The target was a nucleotidyltransferase.

Target sequence: MAKEWIANLAQDIKQKSHEAAEQYGRSQHQAGIITTQGKPFFAAFVSCLEEDVAEIKRQLQGDVTASETTIQTNGLTEVKLIRSRFPWFDARITHHDPTIILDYAKGLGVAGDPAIDRKSRHFAFQVTDDDALYLQDAFDDNPKRFHQPEDLARHILQILFEL

Starting minibinder sequence: MKKLNEEEKEILEEIIEFLHDIIYSIIQTYKNLSPFMSDDDRKEFRKLMKDFADELVEIINKLKDLIEQ

Co-folded model of the target and the binder:
Amino acid sequence: MAKEWIANLAQDIKQKSHEAAEQYGRSQHQAGIITTQGKPFFAAFVSCLEEDVAEIKRQLQGDVTASETTIQTNGLTEVKLIRSRFPWFDARITHHDPTIILDYAKGLGVAGDPAIDRKSRHFAFQVTDDDALYLQDAFDDNPKRFHQPEDLARHILQILFEL
Amino acid sequence: MKKLNEEEKEILEEIIEFLHDIIYSIIQTYKNLSPFMSDDDRKEFRKLMKDFADELVEIINKLKDLIEQ
Repeated sequence: MAKEWIANLAQDIKQKSHEAAEQYGRSQHQAGIITTQGKPFFAAFVSCLEEDVAEIKRQLQGDVTASETTIQTNGLTEVKLIRSRFPWFDARITHHDPTIILDYAKGLGVAGDPAIDRKSRHFAFQVTDDDALYLQDAFDDNPKRFHQPEDLARHILQILFEL
Repeated sequence: MKKLNEEEKEILEEIIEFLHDIIYSIIQTYKNLSPFMSDDDRKEFRKLMKDFADELVEIINKLKDLIEQ
């Protein structure tokens, strides 16, 4: 004859074990989505950056062609943005599953002084209950969800160009 | 100027991967603990965790530059 408190404990253990297995399965499913969809997301994001930088160059220059903002890819996982005119910046954006990391410096000082204050933003991939991929700034109290690569590209360019 | 052979580059690449794993652990720690803090404590915790993660990014980028020289 099993004591009732032992039977209740065993039932609780079985229930929590079942719940833990379901959580693990859900977590593995979400990790798979992040791994599968993160690379295409970053590739689309880089394409959006290229389009937006080209438009910014058109709007800022008027009619003639001295480039002051350059974009350079390095493999499938990194893009650099460098601007040699006011507002000056130097940015390296890297996809490292499960994050996209923006490392940057901005210069608002005297010409010739390098920007000293390097900053980073850490965008972590998340998955909704409906299996939709998005990014959030991991260290923001009220983070905006970036479901679309173009929204992330706009956000990063706003960070770099903002005075 | 110090030149790296291929074995040394592979070792530094493994270190970079490990540093990224630490950054992700920092992110998860902040995510898991911050909801249980007061607003003032959360702000301080966020600053500490972000500063730590940012320092690791700086190291990663220096190692990448060394590999690529």

All structures here were predicted, and the binding outcomes were computed from them rather than measured.

Round 1 took the starting binder as the template, the running best design, and changed A to Y at position 53 and D to S at position 65. A53 had nestled against the target's H122 and F139, while D65 had formed a salt bridge with target R92. Predicted binding was much weaker, and both substitutions were dropped. The binder could not be placed reliably, so no new contacts could be read, although tyrosine may have been too large for the alanine's space.

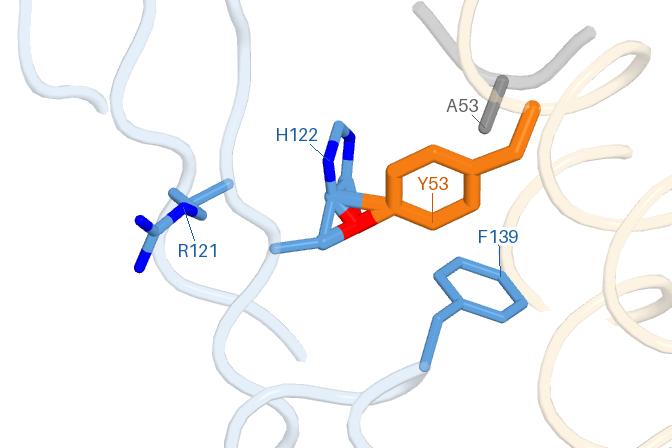
A to Y at binder position 53, with the old side chain in gray, the new one in orange, and target R121, H122 and F139 in blue. Here and below, any dashes link polar atoms that lie close in one sampled model; the discussion ignores those that don't recur across predictions.

Round 2 changed N to V at position 61 and K to H at position 64. N61 had hydrogen-bonded to target R92 and D103, and K64 had paired with target E78. Predicted binding was reduced, so the template stayed. V61 only grazed its former partners, and H64 only brushed target R92, suggesting that the lost polar contacts had been useful.

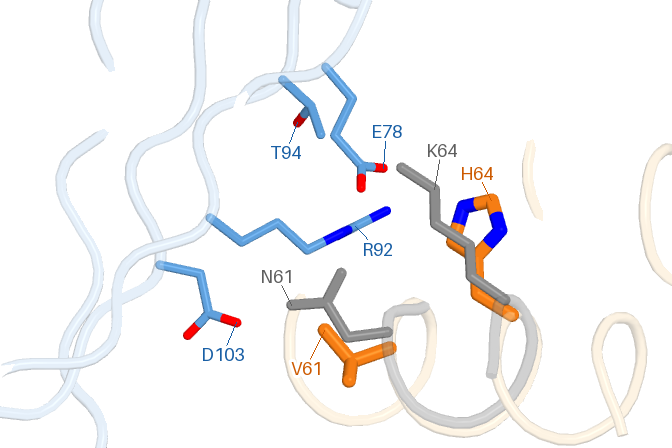
N to V at position 61 and K to H at position 64, near target E78, R92 and D103.

In round 3, I to F at position 27 came with A to T at position 53. I27 had rested against target A138 and F139, and A53 against target H122 and F139. The pair was predicted to be very harmful and was discarded. No dependable model of the complex emerged; crowding around target F139 was one possible cause, as both side chains had grown.

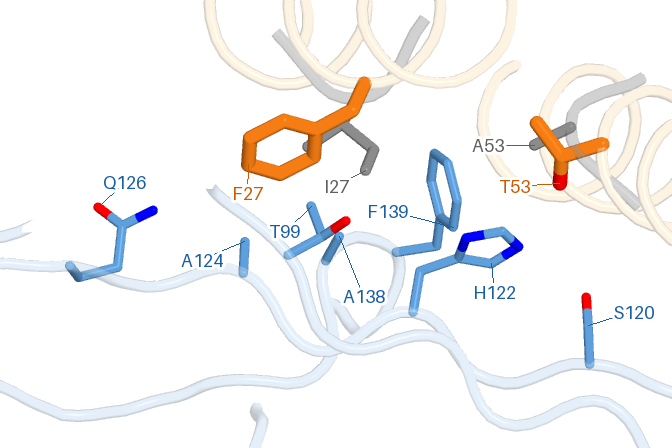
I to F at position 27 and A to T at position 53, near target H122, A138 and F139.

Round 4 changed R to K at position 42 and K to Q at position 50. R42 had no steady partner, whereas K50 had lain against target F139 and hydrogen-bonded to the backbone of target S120. Predicted binding was weaker, and neither substitution was kept. K42 skimmed target D141. Q50 retained the ring contact but lost the backbone bond, a plausible cost, and binder D54 switched its hydrogen bond from target H122 to that backbone.

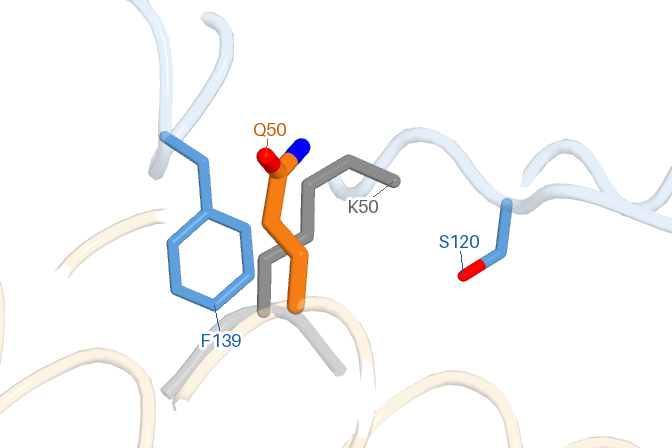
K to Q at position 50, beside target S120 and F139.

Round 5 combined D to N at position 54 with N to K at position 61. D54 had hydrogen-bonded to target H122, and N61 to target R92 and D103. Predicted binding fell sharply, leaving the template in place. N54 kept its bond and K61 formed a salt bridge with target D103, but the lysine also approached target R118. That repulsion may have contributed, along with the loss of the links from binder K50 and K64 to target S120 and E78.

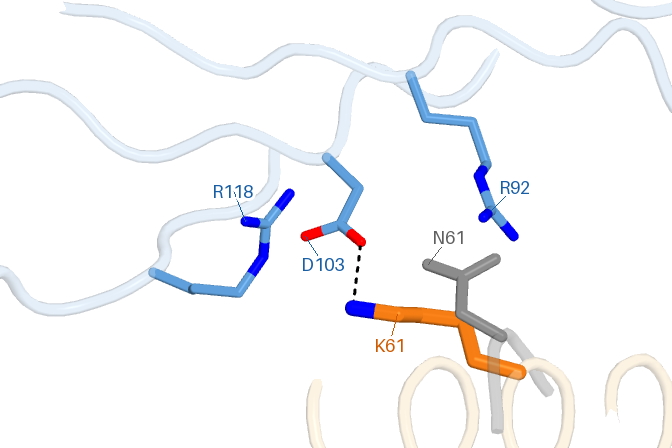
N to K at position 61, among target R92, D103 and R118.

Round 6 changed Y to E at position 30, which had leaned on target F139, and N to E at position 61, the partner of target R92 and D103. Predicted binding was essentially unchanged, and the template was retained. E30 still reached the phenylalanine. E61 gained a salt bridge to target R92 but sat near the target's acidic E78 and D103, so attraction and repulsion may have cancelled.

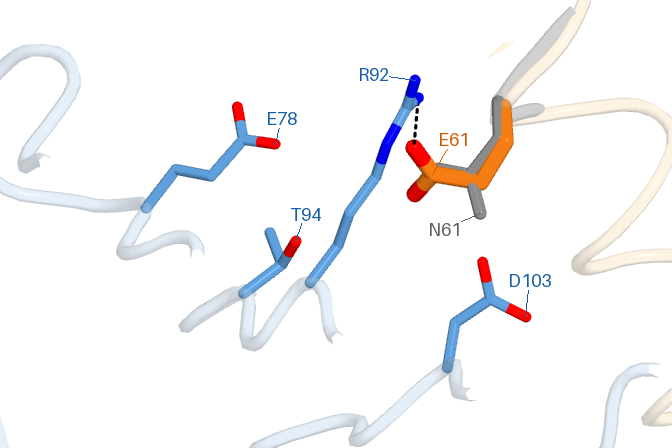
N to E at position 61, with target E78, R92 and D103.

Round 7 paired Y to W at position 24 with N to T at position 61. Y24 had lain on target P98, and N61 had bridged target R92 and D103. The substitutions were predicted to be harmless but brought no gain, and were not adopted. W24 spread over target P98, T99 and A124, while T61 bonded only to target D103. The broader ring contact perhaps offset the lost hydrogen bond.

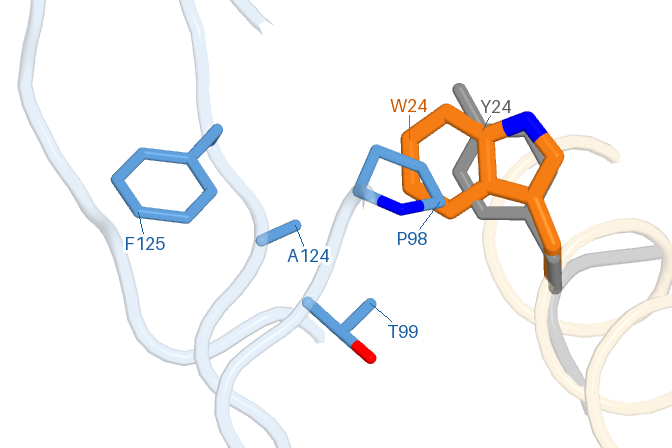
Y to W at position 24, beside target P98, T99 and A124.

Round 8 changed R to K at position 46 and V to A at position 57. R46 had touched target F139 and formed a salt bridge with target D141; V57 had sat against target I101 and D103. Predicted binding held level, so the template stayed. K46 preserved the arginine's contacts. A57 made only glancing contact, but binder I23 met target H122 and binder K64 reached target R92 and T94, possibly in compensation.

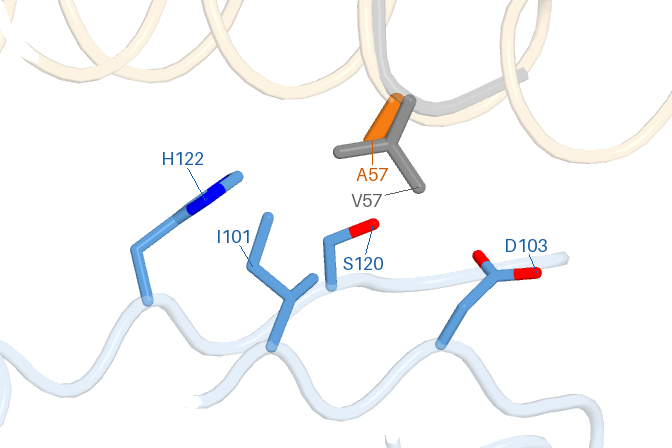
V to A at position 57, facing target I101, D103, S120 and H122.

In round 9, H to R at position 20 accompanied N to T at position 61. H20 had rested on target H96, and N61 had hydrogen-bonded to target R92 and D103. Predicted binding was far weaker, and the pair was set aside. R20 still touched the histidine, while T61 merely brushed target R92. Since threonine had been tolerated in round 7, arginine was the likelier cause, although here the threonine also lacked its bond to target D103.

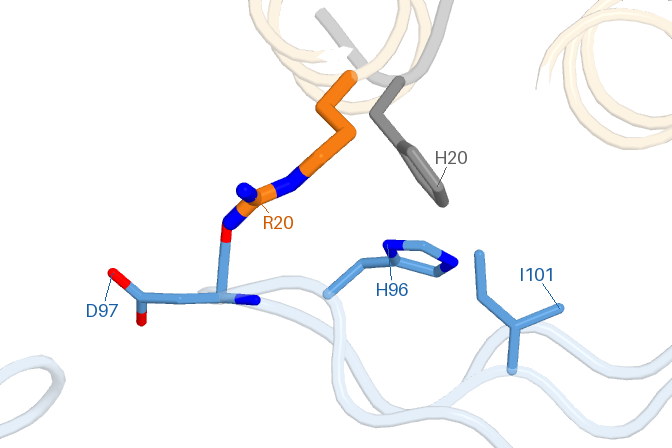
H to R at position 20, near target H96, D97 and I101.

Round 10 changed D to M at position 54 and E to N at position 68. D54 had hydrogen-bonded to target H122, and E68 to target N74 while lying near the like charge of target E78. The pair was predicted to be harmful and was not kept. M54 lay along target K119 and S120, N68 had no steady partner, and binder K50 lost its backbone bond. Nonpolar contact apparently could not replace the hydrogen bonds.

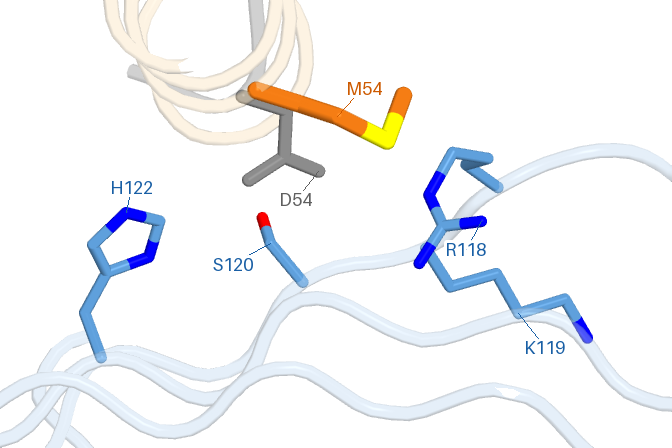
D to M at position 54, beside target K119, S120 and H122.

Round 11 changed Y to Q at position 24, which had touched target P98, and I to Y at position 27, which had touched target A138 and F139. Predicted binding was about the same, and the template remained. Those contacts survived, and Y27 also reached target T99 and hydrogen-bonded to target H122. The loss of the bond between binder K31 and target Q126 may have balanced the gains.

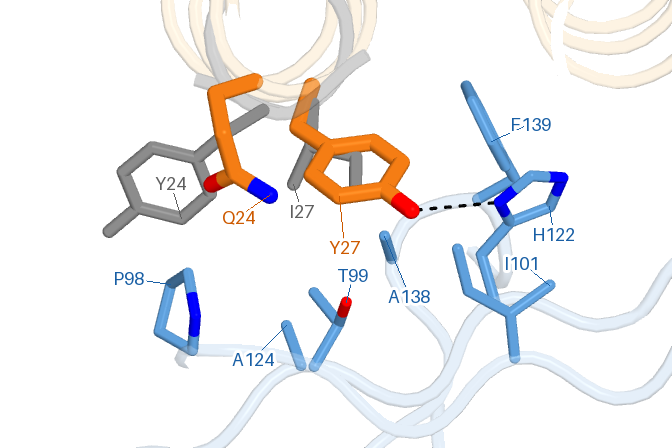
I to Y at position 27 and Y to Q at position 24, near target P98, T99, H122 and F139.

Round 12 changed E to H at position 58 and K to D at position 62. Neither original residue had made steady contact with the target. Predicted binding was improved, and this design became the template. H58 settled against target R118, while D62 had no consistent partner. The new histidine contact offered a likely explanation, but the two substitutions were not tested separately.

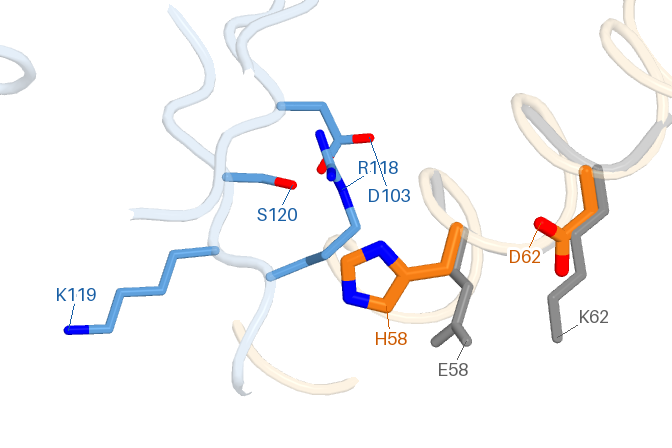
E to H at position 58 and K to D at position 62, near target D103, R118 and K119.

Round 13 changed R to M at position 42 and K to R at position 50. In the new template, R42 had formed a salt bridge with target D141, and K50 had engaged target F139 and the S120 backbone. Predicted binding was reduced, and both were dropped. M42 made no lasting contact, and R50 moved its hydrogen bond to the backbone of target F139. As in round 4, losing lysine's link to target S120 may have mattered, as may the missing salt bridge here.

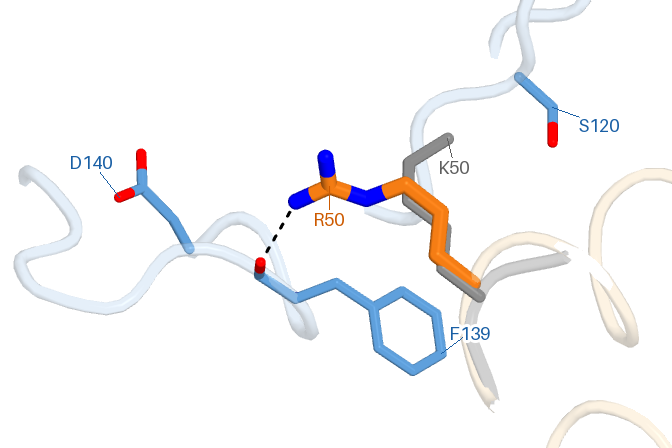
K to R at position 50, with target S120, F139 and D140.

Round 14 combined H to Y at position 20 with D to E at position 65. H20 had leaned on target H96, and D65 had paired with target R92. With predicted binding practically unchanged, the template stood. Y20 covered target H96 and I101, whereas E65 scarcely reached the arginine. Binder N61 also lost its bond to target R92, but binder E68 formed a salt bridge there, perhaps making up the difference.

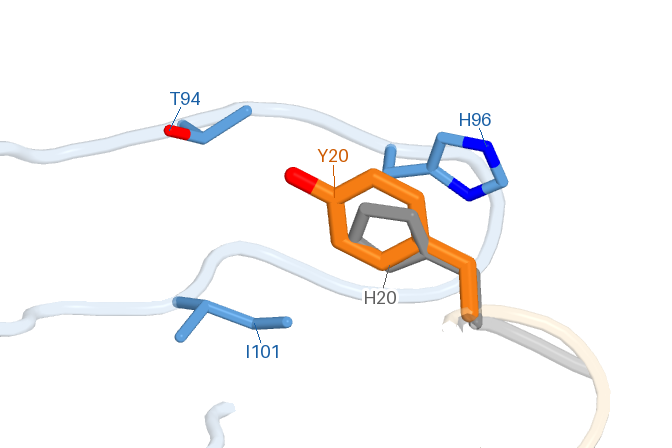
H to Y at position 20, beside target T94, H96 and I101.

Round 15 changed Y to W at position 24 and V to A at position 57. Y24 had rested on target P98, and V57 on target I101 and D103. Predicted binding was stronger, and both substitutions entered the template. W24 extended to target T99, A57 touched the surface only lightly, and binder I23 now pressed against target I101 and H122. A smaller side chain may have let the helices settle closer as the larger ring added contact. Each substitution had appeared earlier in a neutral pair, so neither could take sole credit.

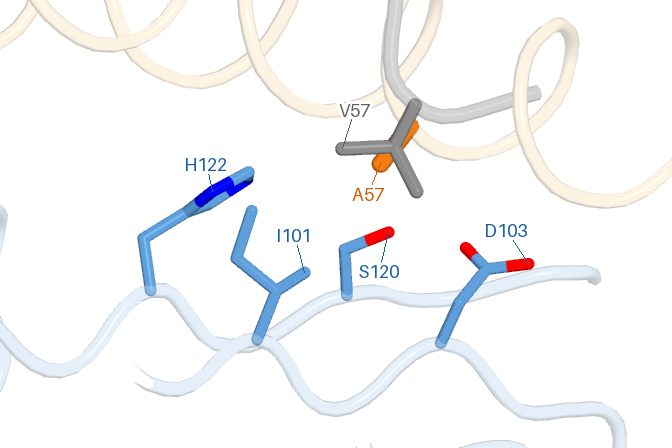
V to A at position 57, with target I101, D103, S120 and H122.

Round 16 changed R to Y at position 46 and D to N at position 62. R46 had touched target F139 and paired with target D141, and D62 by now had a salt bridge to target R118. Predicted binding was weaker, so the template stayed. Y46 kept only the ring contact and N62 had no steady partner, which suggested that one or both of the removed charges had helped.

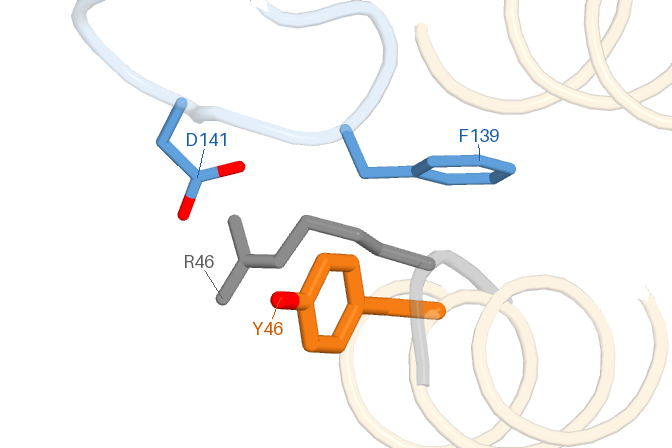
R to Y at position 46, next to target F139 and D141.

In round 17, E to R at position 17 came with A to L at position 53. E17 had touched and hydrogen-bonded to target H96, and A53 had fitted against target H122 and F139. The pair was predicted to be severely harmful and was discarded. R17 lost hold of the histidine. L53 kept the alanine's partners, but binder I26 came away from target F139 and binder H58 from target K119, as though leucine had wedged the surfaces apart.

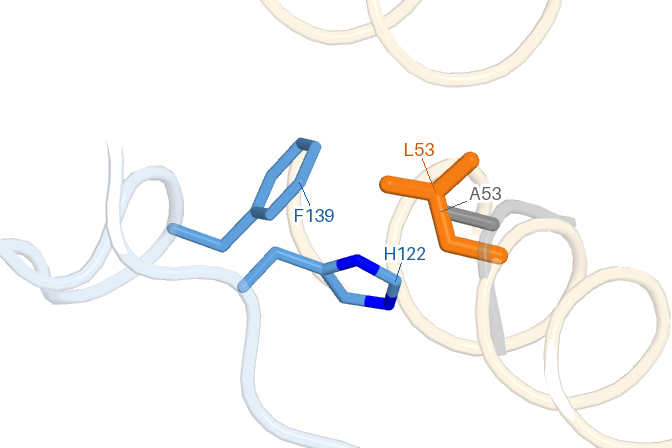
A to L at position 53, facing target H122 and F139.

Round 18 changed A to G at position 53 and D to Y at position 54. A53 had sat against target H122 and F139, while D54 had touched target S120 and hydrogen-bonded to target H122. Predicted binding was greatly reduced, and neither was kept. G53 offered only a backbone bond to the histidine, and Y54 lay along target R118, K119 and S120. Binder K50 and H58 lost their bonds to target S120 and D103, so both packing and polar contacts probably suffered.

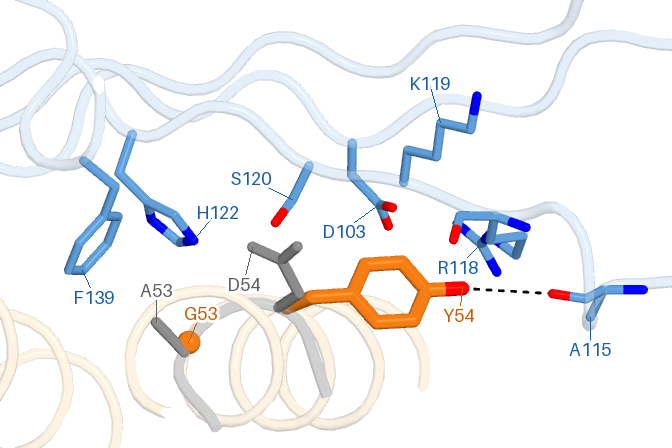
D to Y at position 54 and A to G at position 53, near target R118, S120, H122 and F139.

The best design was the template from round 15, whose predicted binding was far stronger than that of the start. It carried Y to W at position 24, V to A at position 57, E to H at position 58 and K to D at position 62.

Final sequence: MKKLNEEEKEILEEIIEFLHDIIWSIIQTYKNLSPFMSDDDRKEFRKLMKDFADELAHIINDLKDLIEQ

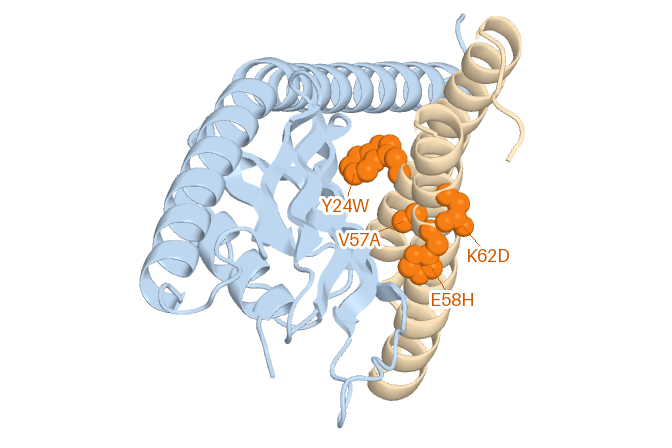
The final complex, with the target in pale blue, the binder in pale orange, and side chains that differ from the start as orange spheres.

The predictions favored a binder that enclosed target F139 with I26, I27, Y30, R46, M49, K50 and A53, and brought I23 against target I101 and H122. Alanine suited position 53: every pair that put a larger or smaller residue there fared far worse. Alanine at 57 worked together with tryptophan at 24, over target P98 and T99. Positions 20 and 27 had room for tyrosine, while the pairs that put arginine at 17 or 20, near target H96, were strongly disfavored.

Around that core, the models preferred closely matched polar side chains. Binder E17 hydrogen-bonded to target H96, K50 to the target's S120 backbone, D54 to target H122, and N61 to target R92 and D103. Histidine at 58 and aspartate at 62 engaged target R118, a positive residue at 46 met target D141, K64 met target E78, and acidic residues at 65 and 68 met target R92. The predictions argued against replacing K50 or D54, placing lysine at 61, or trading these polar links for nonpolar bulk, although each of these preferences was inferred from substitutions made in pairs.